Side-chain swaps in a minibinder against the ATP synthase epsilon chain

The starting design was a helical minibinder of 74 residues that adopted no reliable pose on its target, the ATP synthase epsilon chain from an unclassified Bacillota. All structures and binding effects described here were computed, not measured.

Target: MHLQVVTPLGIVIDRDGVDKLNVKSSTGWLEILPGHEDLITPLVPAVFHYTTSMHIYDLVITNGVMNIENKTDSVTIIADATFYKNQIDYKVVTELLENAEKRLKSANNRRSISDIQSEISEQRAKLNLLNYPGKKRI

Starting design: MSVSDYLDWTIKELKKTLKEVQKDYKIVEKELKKEEKKDPNSPKTIALAAEAFYLGKHILMLEFMIEIKESRAN

In silico complex, binder last:
């Protein structure tokens, strides 16, 4: 299947021959294989995984939308941002996470709480990716 | 604003918003070019550059969402 991942800064992934991907939707984790039925779903911040015949790839995808098109056997993800392991600064992530957790404790409206929770999920996903085994990742 | 916030919007609403953001972007970019000539490092120039960046990001998100929704309508 074909995978395209885009952000406002441009195309991050544009690759044929993808055998499998794993992505976190608003309702939980999804595994997508070639020939998957049509689907459009919101994504939440998490480590995204995709596999080719030769390699396994991991990156953080933040809030976004995934569109699966059965007719073309293609998956398009539009995300607010993406982060590869080498684009993540541990010190910055831990500072942002601590700040967001403090702000969550004093938040008093639904929209502010939701935005802060999404920020926390993003920083936690970055920490998860930093802890991944490096030996089989590029 | 996240791209997922637009998932429930109609194509008509998305296109209307895109026009509004494009209009604002043109205004900000014109003012940015004017202020850059005066002082590219002034606080005003930096603020305009940041605003233009966020408006440009917003335009791309709207365009991507419109493309997806139009593709699914066929």
């Amino acid at each position: 299947m074909h995978l395209q991942v885009v952000t406002p800064l441009g195309i991050v992934i544009d690759r044929d021959g993808v055998d499998k991907l794993n992505v976190k939707s608003s309702t939980g984790w999804l595994e997508i294989l070639p020939g998957h039925e049509d689907l459009i779903t919101p994504l939440v911040p998490a480590v995204f995984h995709y596999t080719t015949s030769m390699h396994i790839y991991d990156l953080v995808i933040t809030n976004g939308v995934m569109n699966i098109e059965n007719k073309t056997d293609s998956v398009t993800i539009i995300a607010d941002a993406t982060f590869y392991k080498n684009q993540i600064d541990y010190k910055v992530v831990t500072e942002l996470l601590e700040n967001a957790e403090k702000r969550l404790k004093s938040a008093n409206n639904r929209r502010s709480i939701s935005d802060i929770q999404s920020e926390i999920s993003e920083q936690r996903a970055k920490l998860n990716l930093l802890n991944y085994p490096g030996k089989k990742r590029i | 604003m996240s791209v997922s916030d637009y998932l429930d919007w109609t194509i008509k609403e998305l296109k209307k918003t895109l026009k509004e953001v494009q209009k604002d972007y043109k205004i900000v970019e014109k003012e940015l070019k004017k202020e850059e000539k005066k002082d590219p490092n002034s606080p005003k120039t930096i603020a305009l550059a940041a605003e233009a960046f966020y408006l440009g990001k917003h335009i791309l998100m709207l365009e991507f969402m419109i493309e997806i929704k139009e593709s699914r309508a066929n």

(1) M61Y versus the starting design: predicted to bind far more strongly. The binder now docked, with Y61 in its third helix lying against target P8 and I78 and hydrogen-bonding to target D80. Tyrosine plausibly suited this spot by pairing a ring for nonpolar packing with a hydroxyl that methionine lacks. This became the working design.

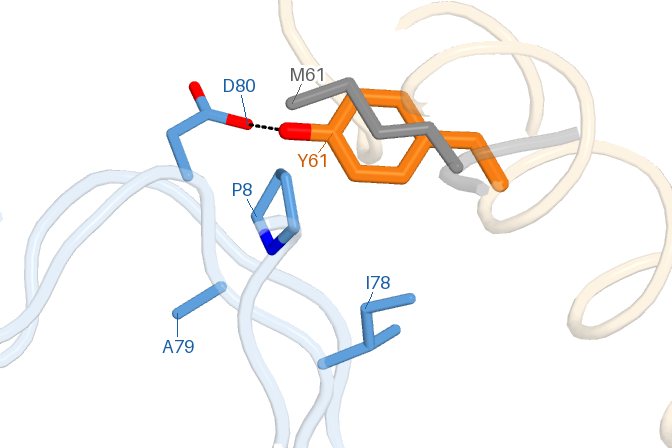
M61Y with target P8, I78 and D80; old side chains are gray, new ones orange and target residues blue. In every panel, a dashed line is a polar contact in that particular model; the discussion ignores those that don't recur across predictions.

(2) V3M likely gave a far poorer binder than the working design. In the first helix, V3 had nestled against target G64, V65 and I78, its backbone hydrogen-bonded to D80. M3 held no lasting contact, perhaps being too long for the site. The pose shifted: binder K57 gained a salt bridge to D80, but binder S2, L60 and Y61 lost contacts with target D80, V6 and P8, respectively.

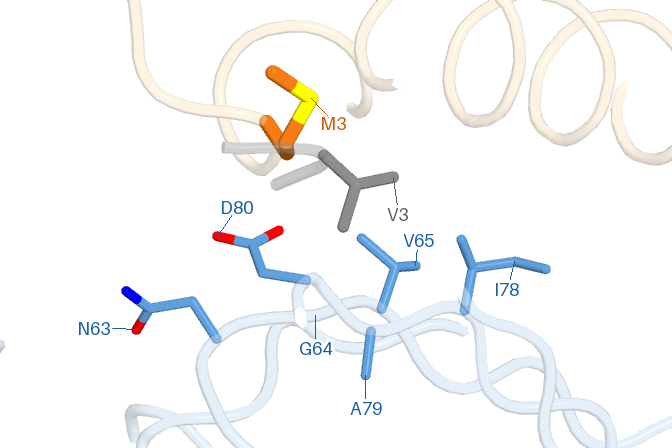
V3M with target G64, V65, I78 and D80.

(3) For V3Y/M65A/R72V, the computed verdict was strongly unfavorable, and no dependable pose remained. Besides replacing V3, the swaps removed M65's packing on target V65. They also removed R72, which had rested on target D38 and I40 and hydrogen-bonded to N67 and the backbone of L39 and I68.

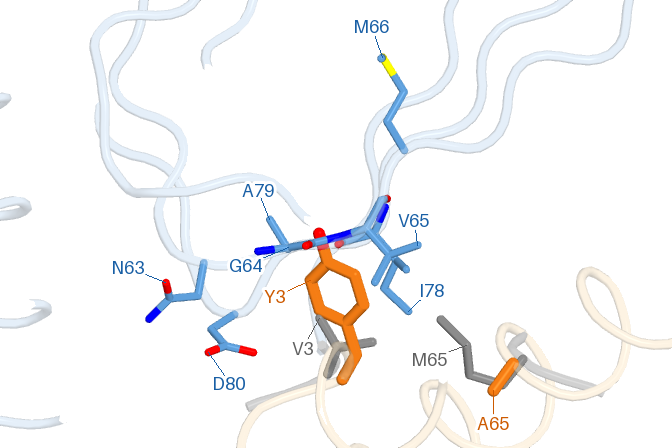
V3Y/M65A laid onto the earlier pose, with target G64, V65, I78 and D80.

(4) Predicted affinity for D5S/L7R/Y61F/F64M fell sharply, and docking became uncertain. Binder D5 had formed a salt bridge with target R111, L7 had contacted I40, P42 and V65, and F64 had covered V65, T76 and I78. Placing a charge on L7's nonpolar patch or deleting the Y61 hydroxyl could each have contributed.

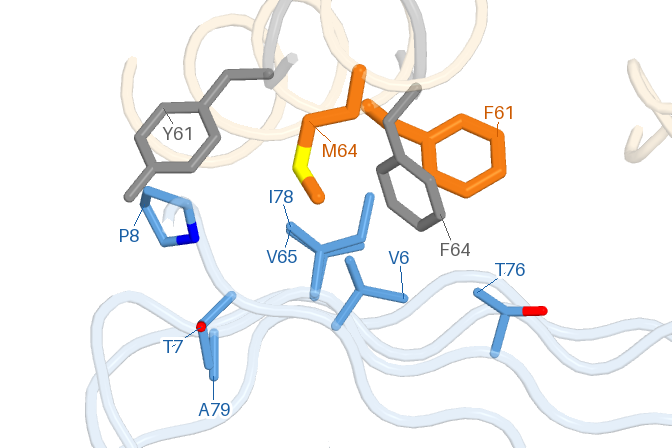
Y61F/F64M with target P8, V65, T76 and I78.

(5) Relative to the working design, L32Y/L60F/F64R made a better predicted binder, and all three swaps were kept. F60 added target T7 to leucine's contacts with V6 and P8, possibly through its broader ring. R64 retained only I78 of its predecessor's partners, and position 32 stayed off the interface. Binder I68 gained target I78 while Y61 lost it, and R72 lost its hydrogen bonds to the target backbone. No single swap could be credited.

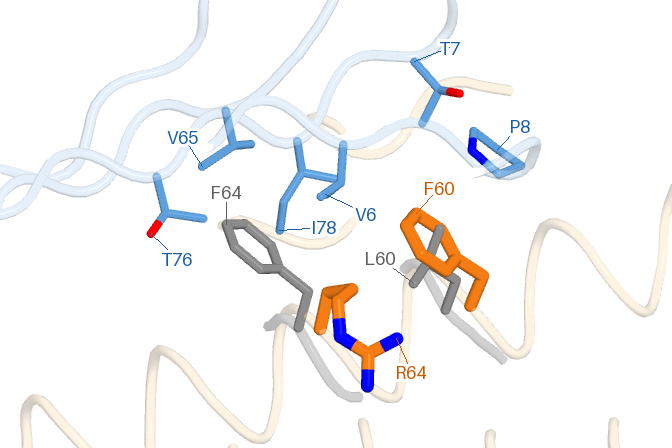
L60F/F64R with target V6, T7, P8 and I78.

(6) With D8P/T17S/E36K/K69F, modelled affinity rose, and this variant became the working design. Unlike the lysine, F69 reached target I40, a natural partner for an aromatic ring. The other three positions had no stable target contact before or after, although indirect effects could not be excluded.

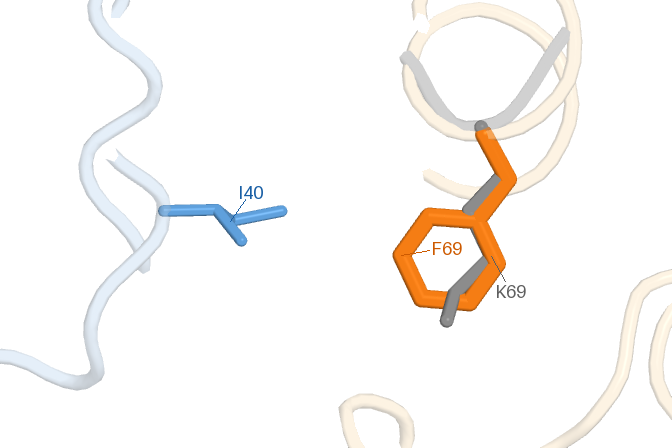
K69F with target I40.

(7) K57W/Y61H/S71Y/R72Y versus the working design: predicted to be much weaker, with no settled pose. Binder K57 had leaned on target P8, while Y61, S71 and R72 had hydrogen-bonded to target D80, E69 and N67, respectively. The new side chains could also form such bonds, but perhaps not with the same geometry.

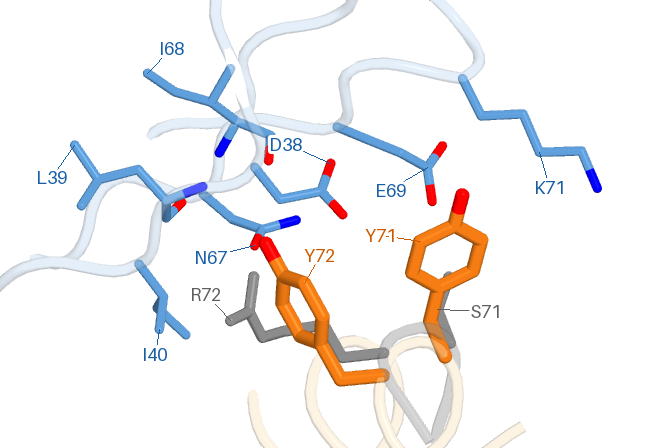
S71Y/R72Y laid onto the earlier pose, with target I40, N67 and E69.

(8) L7M/F53Y/I68L/F69W likely produced a much poorer binder, which could not be placed reliably. Binder L7 and F69 had shared target I40, F53 had touched L9, and I68 had met N67 and I78. Each swap was chemically mild, suggesting that shape mattered at one or more of these sites.

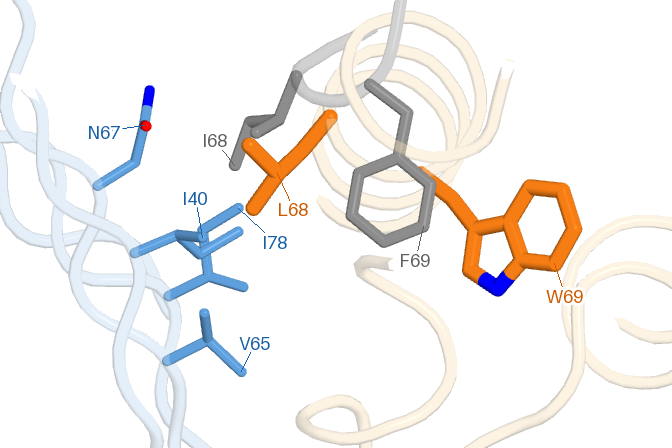
I68L/F69W with target I40, N67 and I78.

(9) For F60Y, the predicted verdict was heavily unfavorable. F60 had lain across target V6, T7 and P8, and adding just a hydroxyl left no defined pose. That group may have been crowded, or buried without a hydrogen-bond partner.

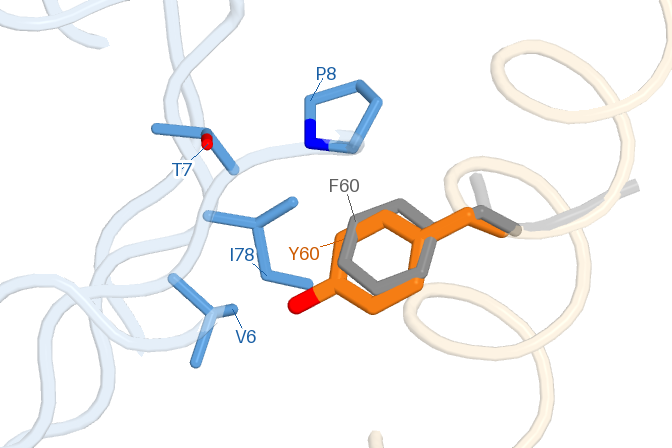
F60Y laid onto the earlier pose, with target V6, T7 and P8.

(10) Computed affinity for V3E/Y61F/M65Q dropped steeply, and the pose was lost. Binder V3 and M65, both packed against target V65, became charged and polar, respectively, while F61 lacked the hydroxyl that had reached target D80. Glutamate near that aspartate may also have been repelled.

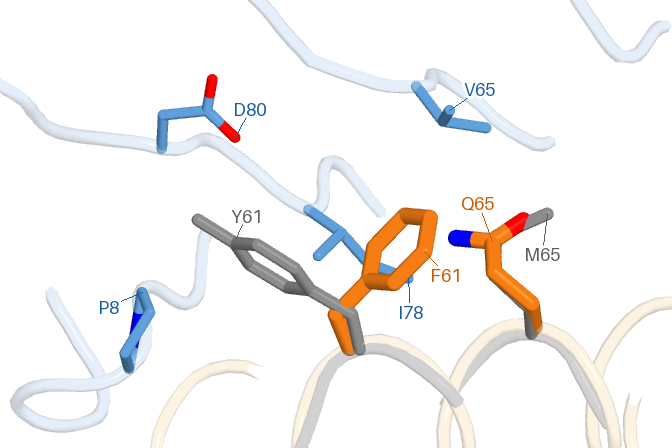
Y61F/M65Q laid onto the earlier pose, with target P8, V65 and D80.

(11) Against the working design, L7A/K57P/R72Y made a far poorer predicted binder with no clear placement. Alanine offered little to cover target I40, P42 and V65, and tyrosine replaced the arginine bonded to target N67. Proline, substituting for the lysine beside target P8, may have distorted the third helix.

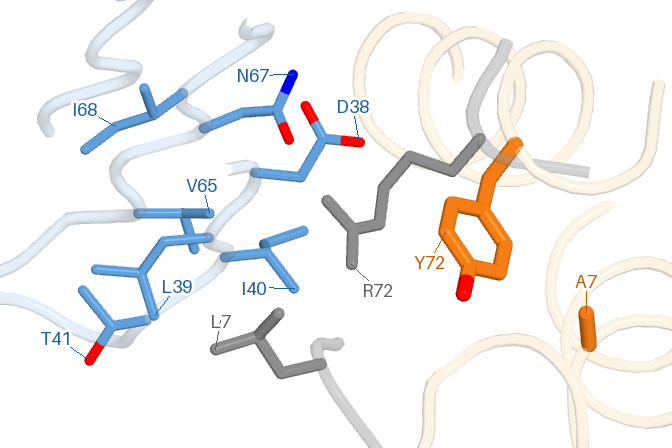
L7A/R72Y laid onto the earlier pose, with target I40, V65 and N67.

(12) With K57E/R64K/I68V, expected affinity fell markedly and docking was unresolved. Binder R64 and I68 had both touched target I78, which smaller side chains might have covered less well. The charge reversal at binder position 57, beside target P8, was another possible cause.

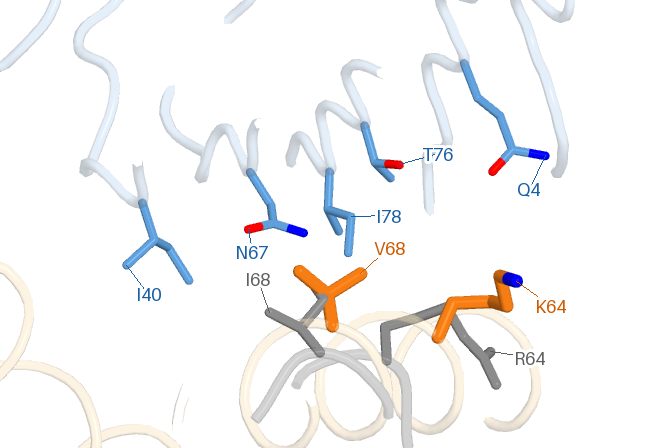
R64K/I68V with target N67, T76 and I78.

(13) S2G/L7M/K57F/Y61N versus the working design: far weaker in the prediction, without a credible pose. Both binder hydroxyls that had bonded to target D80, those of S2 and Y61, were removed. The swaps also changed the packing residues at binder positions 7 and 57, so the cause was not isolated.

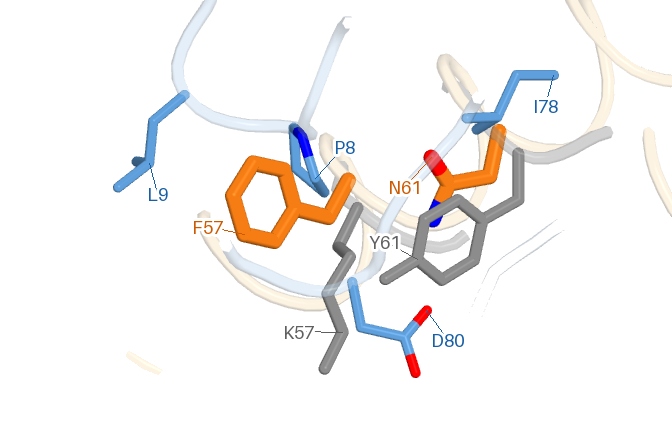
K57F/Y61N laid onto the earlier pose, with target P8, L9 and D80.

(14) V21T/S42G/S71R/R72K likely yielded a considerably poorer binder, and its position was indeterminate. Binder V21 and S42 had made no persistent target contact. Arginine at 71 might have been expected to suit target E69, but it replaced an existing hydrogen bond from serine, and lysine at 72 may not have reproduced arginine's bond to target N67.

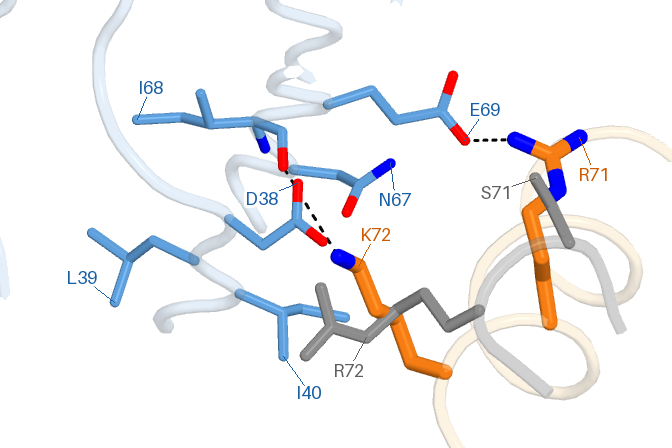
S71R/R72K with target I40, N67 and E69.

(15) For V3I, the modelled verdict was strongly unfavorable. Isoleucine kept valine's packing on target G64, V65 and I78, and binder S4 and F60 gained contacts with target P42 and I78, respectively. However, the backbone hydrogen bond from position 3 to target D80 disappeared, as it had with methionine. A larger side chain may have pushed the backbone out of reach.

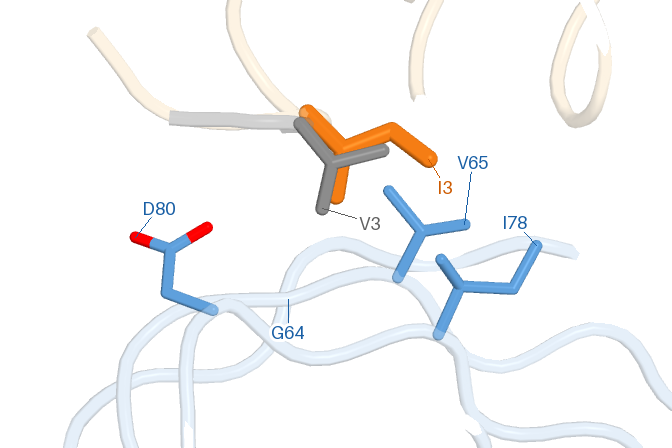
V3I with target G64, V65, I78 and D80.

(16) Predicted affinity for S4Y/F60Q/Y61T/R72K went far down, leaving no trustworthy pose. Binder S4 had only grazed target P42, G64 and V65, where tyrosine may have lacked room. Both rings on target P8 gave way to smaller polar groups, and the arginine bonded to target N67 was replaced.

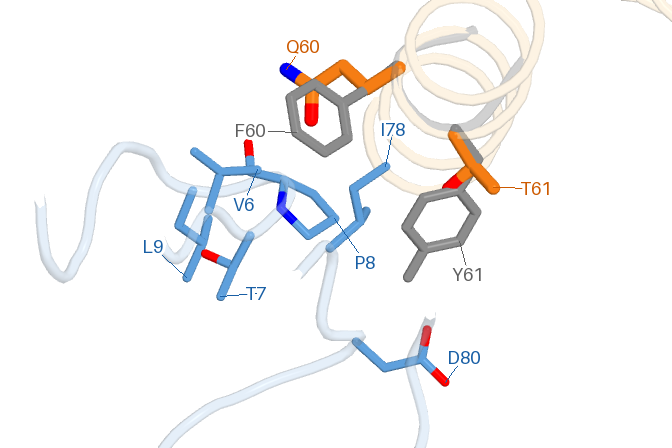
F60Q/Y61T laid onto the earlier pose, with target V6, P8 and D80.

The best design was variant 6, combining M61Y, L32Y/L60F/F64R and D8P/T17S/E36K/K69F. It had a confidently modelled interface and was predicted to bind far better than the start.

Final design: MSVSDYLPWTIKELKKSLKEVQKDYKIVEKEYKKEKKKDPNSPKTIALAAEAFYLGKHIFYLERMIEIFESRAN

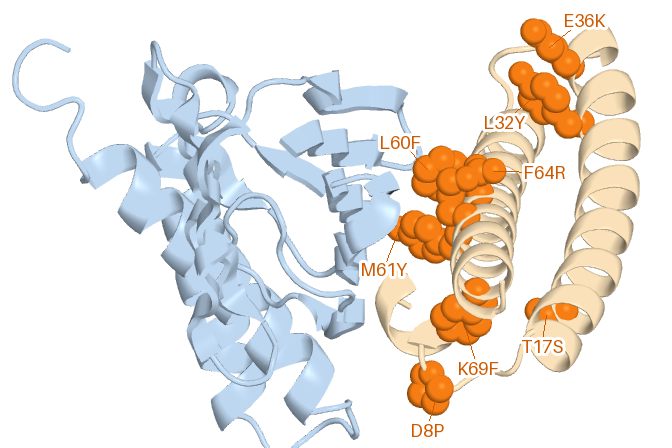
The final complex, with the target pale blue, the binder pale orange and side chains that differ from the start as orange spheres.

The predictions favored a binder that covered the target's nonpolar strand residues and the P8 loop while hydrogen-bonding to nearby polar groups. Single swaps gave the clearest evidence, favoring tyrosine at binder position 61 for target P8 and D80, phenylalanine at 60 for V6, T7 and P8, and a compact valine at 3, with its backbone bonded to D80.

Other preferences rested on contacts and combined swaps. Nonpolar binder residues L7, M65, I68 and F69 covered target I40, P42, V65 and I78, while binder F53, K57 and R64 added packing on L9, P8 and I78, respectively. Polar binder residues S2, S71 and R72 bonded to target D80, E69 and N67. The predictions argued against enlarging position 3 or adding a hydroxyl at 60 and, less directly, against losing the Y61 hydroxyl, replacing R72 or making L7 or M65 small or polar.